# Substitutions in a nanobody against a Granulicatella ArsR/SmtB family transcription factor

The target is an ArsR/SmtB family transcription factor from Granulicatella: MNQKQSQNDQMQKETIFQESELWLQMSQLFKVFGDVTRLKIIALLYEKQEMTVEEIVSFMEMEQSAISHQLRKLKSNRIVKSRKVGKYVWYSLDDSHVLSLYRMALEHSKENFKK

The starting binder is a nanobody, numbered sequentially along its chain: EVQLQASGGGLVQAGGSLRLSCAASRSISSISRVGWYRQAPGKQRELVASIFNDDHKFYPDSVKGRFAISRDNAENTVYLQMNSLKPEDTAVYYCNTVQGFGNDFWGQGTQVTVSS

Folding the sequences together gives this model.
């Protein structure tokens, strides 16, 4: 009994239950991803690469204040990044991990609708 | 990367029209977005039109209804048709593919001067 528990304790430092803050961060990432409006914004930036806030508003056909709110939430969770150039704020997906996460979720979801 | 060259500027009277051309060094069908920008003396560069690879177009209110952006994939060229020109449209006009993240290739612009 103690041998198995000692080996499992050693393995758990390198397995699923690493750092408690990592789990909280990952949970928050998925919660922010799991919104239809935010997914549409992510899809748009996936396809178009980078856009100004006004361009995103044009595509989404929503109020600018609502889009700005969603973009701030995405940015604070490192799903998108922004840069101000002159009077414009530009957005893009934050890194390649976000691109991959979106792509895999899309591909998985499409399989559910093939029938 | 792709190089973009703006041309077609000139002197025109108020109320007149002018068409600008943005020629690409390679296929524009692989470019997700092309934007037209302008910069008047003492002012910040501003976006006046953009066109995406799915032909969606964006115009700020200052030019909406007067400017039209279009693309010709066979000629690797994006056009900006400017109608009902005003003296306030006087600026150097540029085209570019990427504006926010790490792209500073503005190239030579083309001067548009609208006389009253």
């Amino acid at each position: 009994m103690n041998q198995k528990q000692s080996q499992n304790d050693q393995m758990q430092k390198e397995t699923i239950f690493q750092e408690s803050e990592l789990w909280l961060q990952m949970s928050q990432l998925f919660k922010v991803f799991g919104d239809v409006t935010r997914l549409k914004i992510i899809a748009l930036l996936y396809e178009k690469q980078e856009m100004t806030v006004e361009e995103i508003v044009s595509f989404m056909e929503m109020e600018q204040s609502a889009i700005s709110h969603q973009l701030r939430k995405l940015k604070s969770n490192r799903i998108v990044k922004s840069r101000k150039v002159g009077k414009y704020v530009w957005y893009s997906l934050d890194d390649s991990h976000v691109l991959s996460l979106y792509r895999m979720a899309l591909e998985h979801s499409k399989e559910n609708f093939k029938k | 990367e792709v190089q973009l060259q703006a041309s077609g500027g000139g002197l025109v009277q108020a109320g007149g029209s002018l068409r600008l051309s943005c020629a690409a060094s390679r296929s524009i069908s692989s470019i997700s977005r092309v934007g037209w920008y302008r910069q008047a003396p003492g002012k910040q560069r501003e976006l006046v039109a953009s066109i995406f690879n799915d032909d969606h177009k964006f115009y700020p209110d200052s030019v909406k209804g007067r400017f039209a952006i279009s693309r010709d994939n066979a000629e690797n060229t994006v056009y900006l048709q400017m109608n009902s020109l005003k003296p306030e449209d006087t600026a150097v006009y540029y085209c570019n593919t990427v504006q926010g993240f790490g792209n500073d290739f503005w190239g030579q612009g083309t001067q548009v001067t609208v006389s009253s």

Nothing here is measured; the structures and outcomes are all computed predictions.

## Trial 1: H56→M

The predicted grip of the H56→M variant on the target tightens. In the starting binder, H56 of CDR2 hydrogen-bonds to target S58 and rests against S58 and F59. Methionine keeps F59 and trades S58 for target K48, perhaps because a flexible, nonpolar chain fits well between that ring and the lysine's aliphatic stem. Nearby, binder F58 picks up S58, while binder N53 loses its hydrogen bond to K48. This variant becomes the reference, the design on which further substitutions are made.

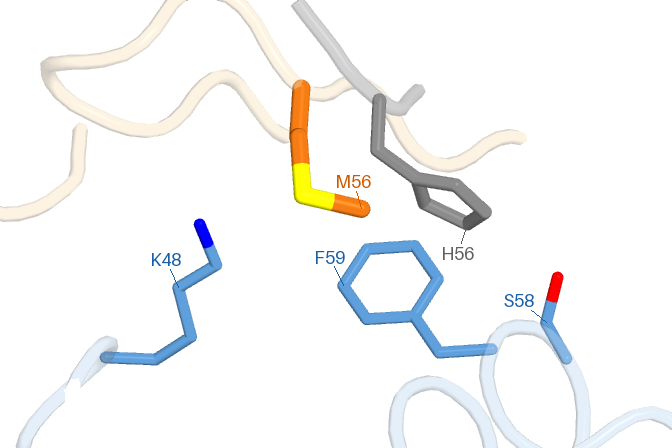
H56→M with target K48, S58 and F59, showing the old side chain in gray, the new one in orange and target residues in blue. Here and below, any dashes link polar atoms that lie close in one sampled model; only those that persist from model to model count as bonds in the text.

## Trial 2: R33→Y

With R33→Y in place, the binder is predicted to fall far short of the reference. R33, in CDR1, forms a salt bridge with target E55 and lies against target W90. The tyrosine variant cannot be placed reliably on the target. A ring could plausibly still meet W90, so the missing positive charge is the likelier problem. R33 stays.

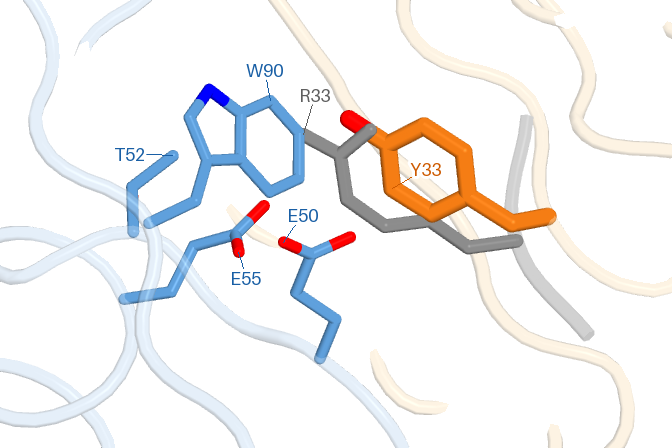
R33→Y overlaid on the reference pose, with target E50, T52, E55 and W90.

## Trial 3: D54→S

For D54→S, computed affinity declines from the reference. D54 in CDR2 makes a salt bridge with target K48, and serine reaches the same lysine with a hydrogen bond. Since the contact survives, the difference probably lies in the charge, which a neutral hydroxyl cannot supply. The aspartate is retained.

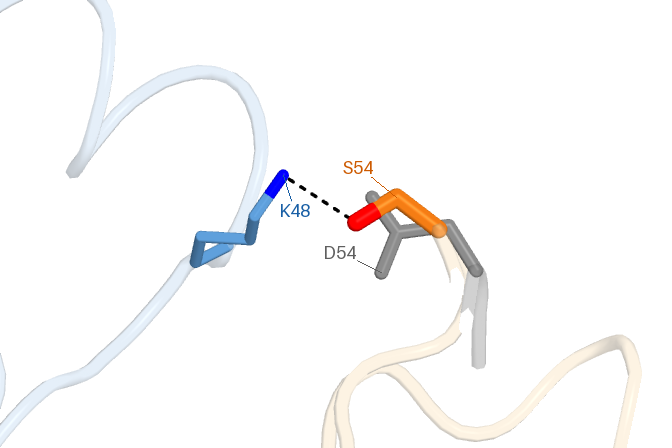
D54→S beside target K48.

## Trial 4: R33→N and S50→E

The variant with R33→N and S50→E is expected to bind far less tightly than the reference. Both original residues engage target E55, R33 through its salt bridge and S50, in CDR2, through a hydrogen bond. No dependable pose emerges for the variant. Removing the cation and adding a carboxylate beside E55 could turn attraction into repulsion, though the two effects cannot be separated. Neither substitution is kept.

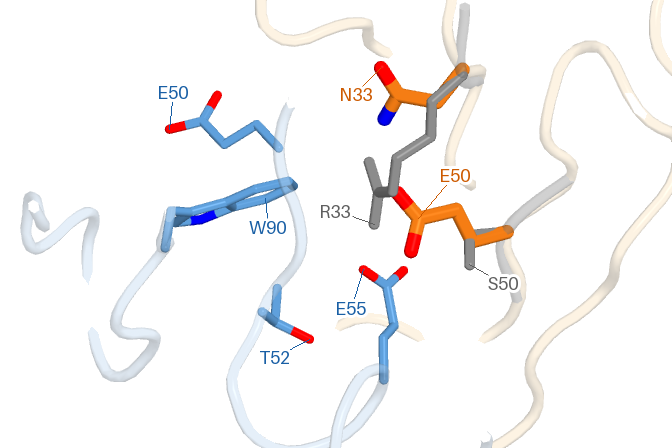
R33→N and S50→E overlaid on the reference pose, with target E50, T52, E55 and W90.

## Trial 5: M56→Q

The modelled affinity conferred by M56→Q exceeds that of the reference. Methionine simply leans on target K48 and F59; glutamine stays against F59 and hydrogen-bonds to K48. A chain of similar length with a polar tip seems a better match for this partly aromatic, partly charged patch. Over in CDR3, binder F101 also gains contact with target W90. Q56 goes into the reference.

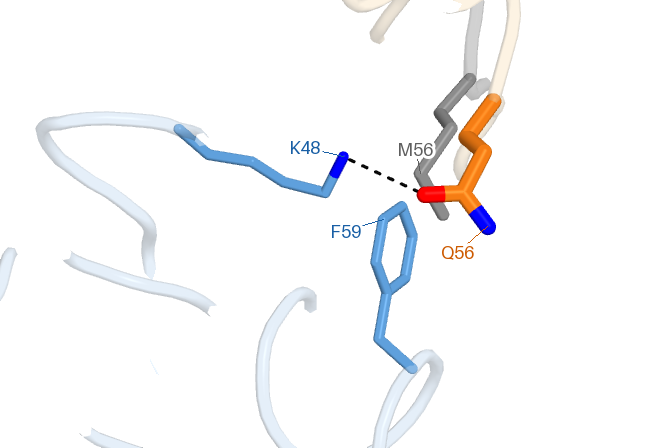
M56→Q with target K48 and F59.

## Trial 6: D54→Y and Q56→D

With D54→Y and Q56→D together, the computed grip loosens sharply. In the reference, both positions hold target K48, D54 by charge and Q56 by a hydrogen bond, but the variant's placement is too uncertain to read contacts from. Losing D54 already carries a cost with serine, and a bulky tyrosine may add to it. The trial cannot tell us what D56 does alone, and the pair is dropped.

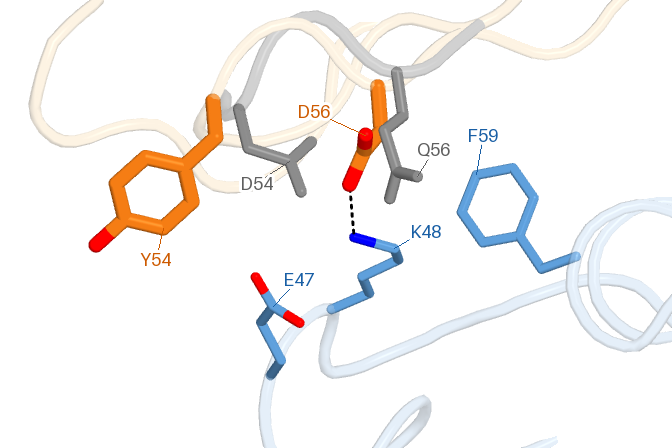
D54→Y and Q56→D with target E47, K48 and F59.

## Trial 7: S32→Q and D104→E

Carrying S32→Q and D104→E, the binder is predicted to roughly match the reference. By now S32, in CDR1, only grazes target K48 and Q49, and the longer glutamine settles against Q49. Position 104 in CDR3 has no consistent target contact here with either acid, and binder F101 loses target W90. The small gain and loss may cancel, and the reference is unchanged.

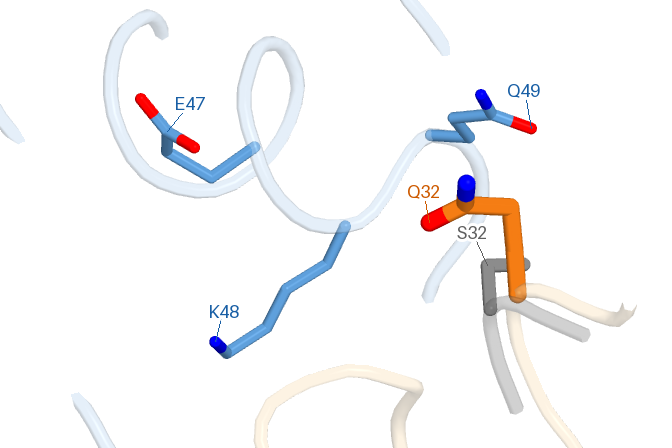
S32→Q with target E47, K48 and Q49.

## Trial 8: S32→N and V98→N

Predicted affinity with S32→N and V98→N improves on the reference. Where serine merely brushes the target, N32 hydrogen-bonds to the backbone of target K48 and sits against Q49, suggesting that asparagine holds its amide at a more useful distance than glutamine does. In CDR3, V98 touches target E50, whereas N98 lies against target W90. Either change could account for the gain, and both are carried forward.

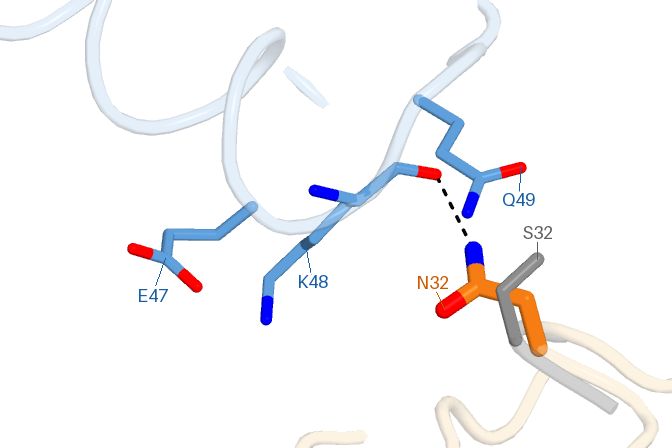
S32→N with target E47, K48 and Q49.

## Trial 9: N32→K and F58→L

By the prediction, the variant with N32→K and F58→L should bind much more weakly than the reference. It finds no convincing position on the target, so we have only the old contacts to reason from. Lysine replaces the amide that bonds to the target K48 backbone and brings like charge near that residue. Binder F58, in CDR2, covers target E54, E55 and S58, a stretch of helix that the smaller leucine may not span. Both substitutions are set aside.

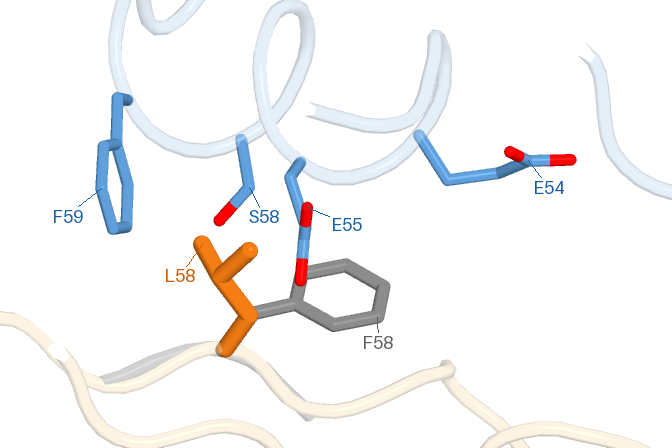
F58→L overlaid on the reference pose, with target E54, E55, S58 and F59.

## Trial 10: N32→D and F58→Q

The computed affinity with N32→D and F58→Q trails that of the reference by a wide margin. The pose is again unresolved. Aspartate has nearly the shape of N32 but lacks its side-chain hydrogen-bond donor, which would matter if the partner is the carbonyl of target K48. Glutamine at binder position 58 gives up the flat ring that lies along the target helix. Either loss might be enough, and the reference stands.

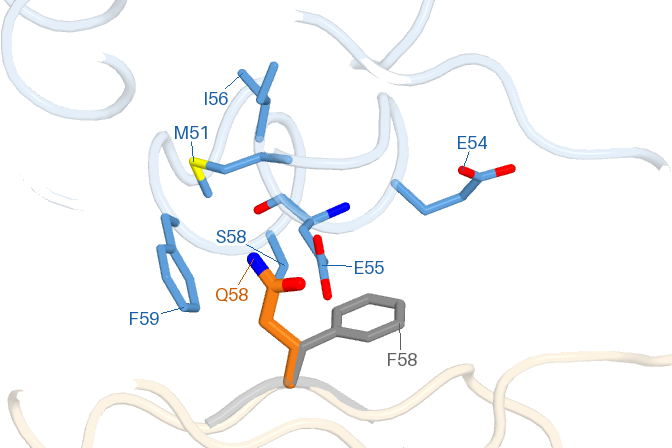
F58→Q overlaid on the reference pose, with target residues including E54, E55, S58 and F59.

## Trial 11: R33→Y and G102→S

The modelled grip of the variant with R33→Y and G102→S loosens greatly. R33 ordinarily engages target E55 and W90, while G102 in CDR3 only skims target R83; the variant yields no trustworthy complex. Because R33→Y alone causes a similar drop in trial 2, it probably suffices here, and we learn little about the serine. Neither is adopted.

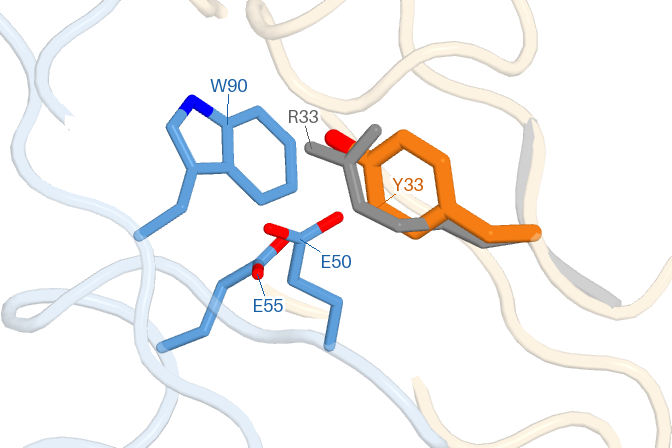
R33→Y overlaid on the reference pose, with target E50, E55 and W90.

## Trial 12: N32→I and F58→N

With N32→I and F58→N in place, the binder is expected to underperform the reference severely. Its orientation on the target is uncertain. The isoleucine side chain cannot reproduce the hydrogen bond to the target K48 backbone, and a small, polar asparagine offers target E54, E55 and S58 much less surface than phenylalanine. As in trials 9 and 10, the positions change together, so the cost cannot be assigned to either. The binder keeps N32 and F58.

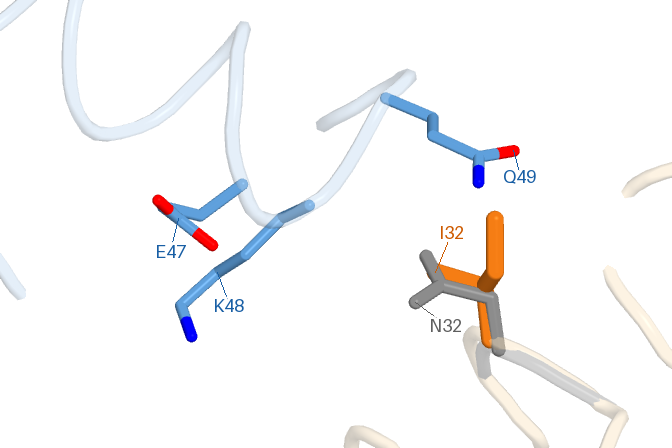
N32→I overlaid on the reference pose, with target E47, K48 and Q49.

## Trial 13: N98→D and N103→R

For N98→D with N103→R, predicted affinity declines steeply from the reference. Both sit in CDR3, where N98 rests on target W90 and N103 has no lasting target contact. The variant has no reliable pose, and the old contacts do not explain so large a loss. The new charges might be repelled by target E50 and R83, respectively, or might reshape the loop. The pair is discarded.

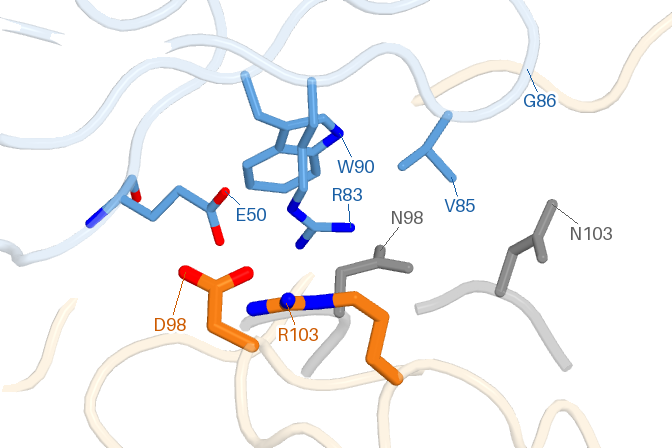
N98→D and N103→R overlaid on the reference pose, with target E50, R83, V85, G86 and W90.

## Trial 14: F52→W and Q56→D

The variant with F52→W and Q56→D is predicted to bind more tightly than the reference. F52 in CDR2 nestles among target K48, M51, E55 and F59. Tryptophan keeps all of these and adds a hydrogen bond to the K48 backbone, presumably from its indole NH. D56 lies against K48 and F59 and replaces the glutamine's hydrogen bond with a salt bridge to K48. In CDR3, binder Q99 gains target W90 and binder F101 gains target Y91.

Neither substitution can claim the gain alone, but D56 is evidently acceptable in this setting, which points toward D54→Y as the trouble in trial 6. W52 and D56 both enter the reference.

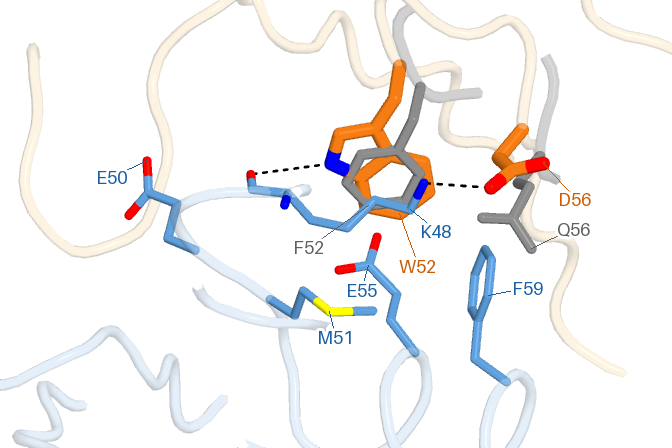
F52→W and Q56→D with target K48, E50, M51, E55 and F59.

## Trial 15: R33→A and F101→R

The expected affinity with R33→A and F101→R lags far behind that of the reference. No credible pose is found. Alanine is too short and uncharged to stand in for R33 at target E55 and W90. Binder F101 spreads over target strand residues K81, S82, R83, W90, Y91 and S92, with a backbone hydrogen bond to target E50. Arginine there would swap the ring for a positive charge near K81 and R83. Both changes plausibly hurt, and neither is kept.

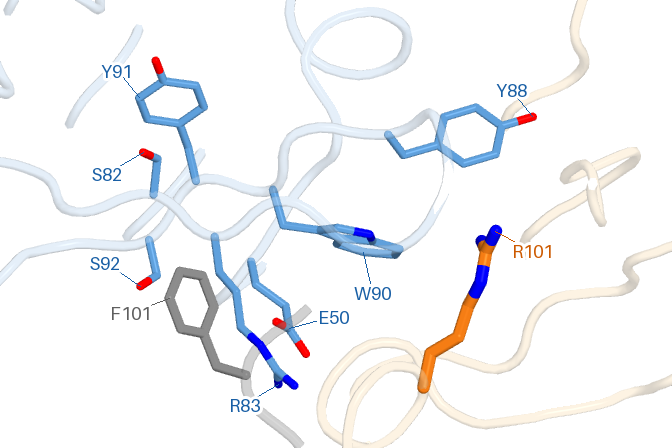
F101→R overlaid on the reference pose, with target residues including S82, R83, W90, Y91 and S92.

## Trial 16: W52→F and F101→R

With W52→F and F101→R, the predicted grip slackens drastically, and the complex is again poorly defined. Reverting to phenylalanine removes the side-chain donor for the target K48 backbone, but earlier references dock with F52. Suspicion therefore falls mainly on the loss of the F101 ring from the target's strands, this time with R33 intact, although F101→R is never tested alone. The reference is retained.

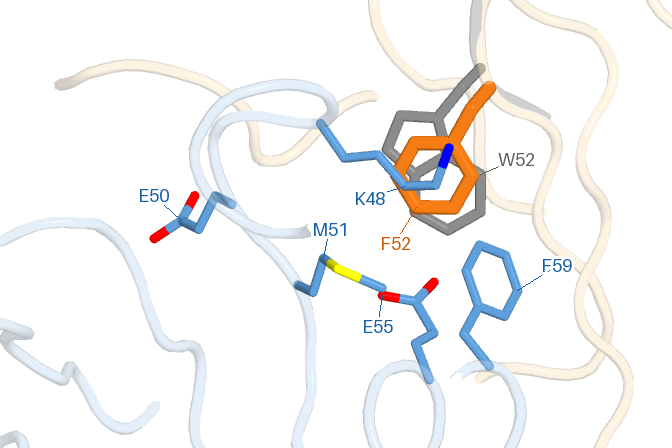
W52→F with target K48, E50, M51, E55 and F59.

## The final design and what the target favors

The best design is the one from trial 14: EVQLQASGGGLVQAGGSLRLSCAASRSISSINRVGWYRQAPGKQRELVASIWNDDDKFYPDSVKGRFAISRDNAENTVYLQMNSLKPEDTAVYYCNTNQGFGNDFWGQGTQVTVSS

It differs from the start by S32→N, F52→W, H56→D and V98→N, and is predicted to bind far more tightly, with a confidently modelled interface.

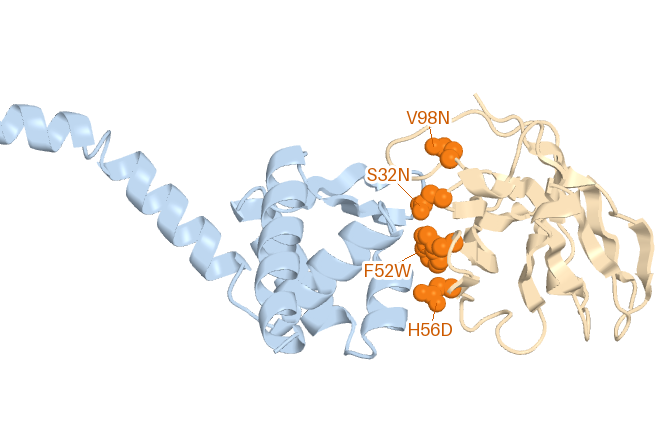
The whole final complex, with the target pale blue, the binder pale orange and the side chains that differ from the start as orange spheres.

The predictions favor a binder that surrounds target K48. Aspartates at binder positions 54 and 56 pair with its charge, while a short amide at 32 and an indole at 52 hydrogen-bond to its backbone. Position 56 accepts several side chains, and each of those retained along the way touches target F59. Around target E55, the favored arrangement is a long cation at binder position 33, a small hydroxyl at 50, and aromatic rings at 52 and 58.

On the target's strands, the preferred designs keep an aromatic F101, with neighboring G100 making backbone hydrogen bonds to target E50 and R83. In the final model, binder Q99 also meets target W90 and binder D104 forms a salt bridge with R83, while framework E46 and L47 engage target K87 and Y88.

The predictions argue most directly against putting tyrosine in place of R33 or removing the charge of D54. On the weaker evidence of paired substitutions, they also disfavor an acid at binder position 50, arginine at 101, new charges at 98 and 103 together, and giving up N32 along with the ring of F58.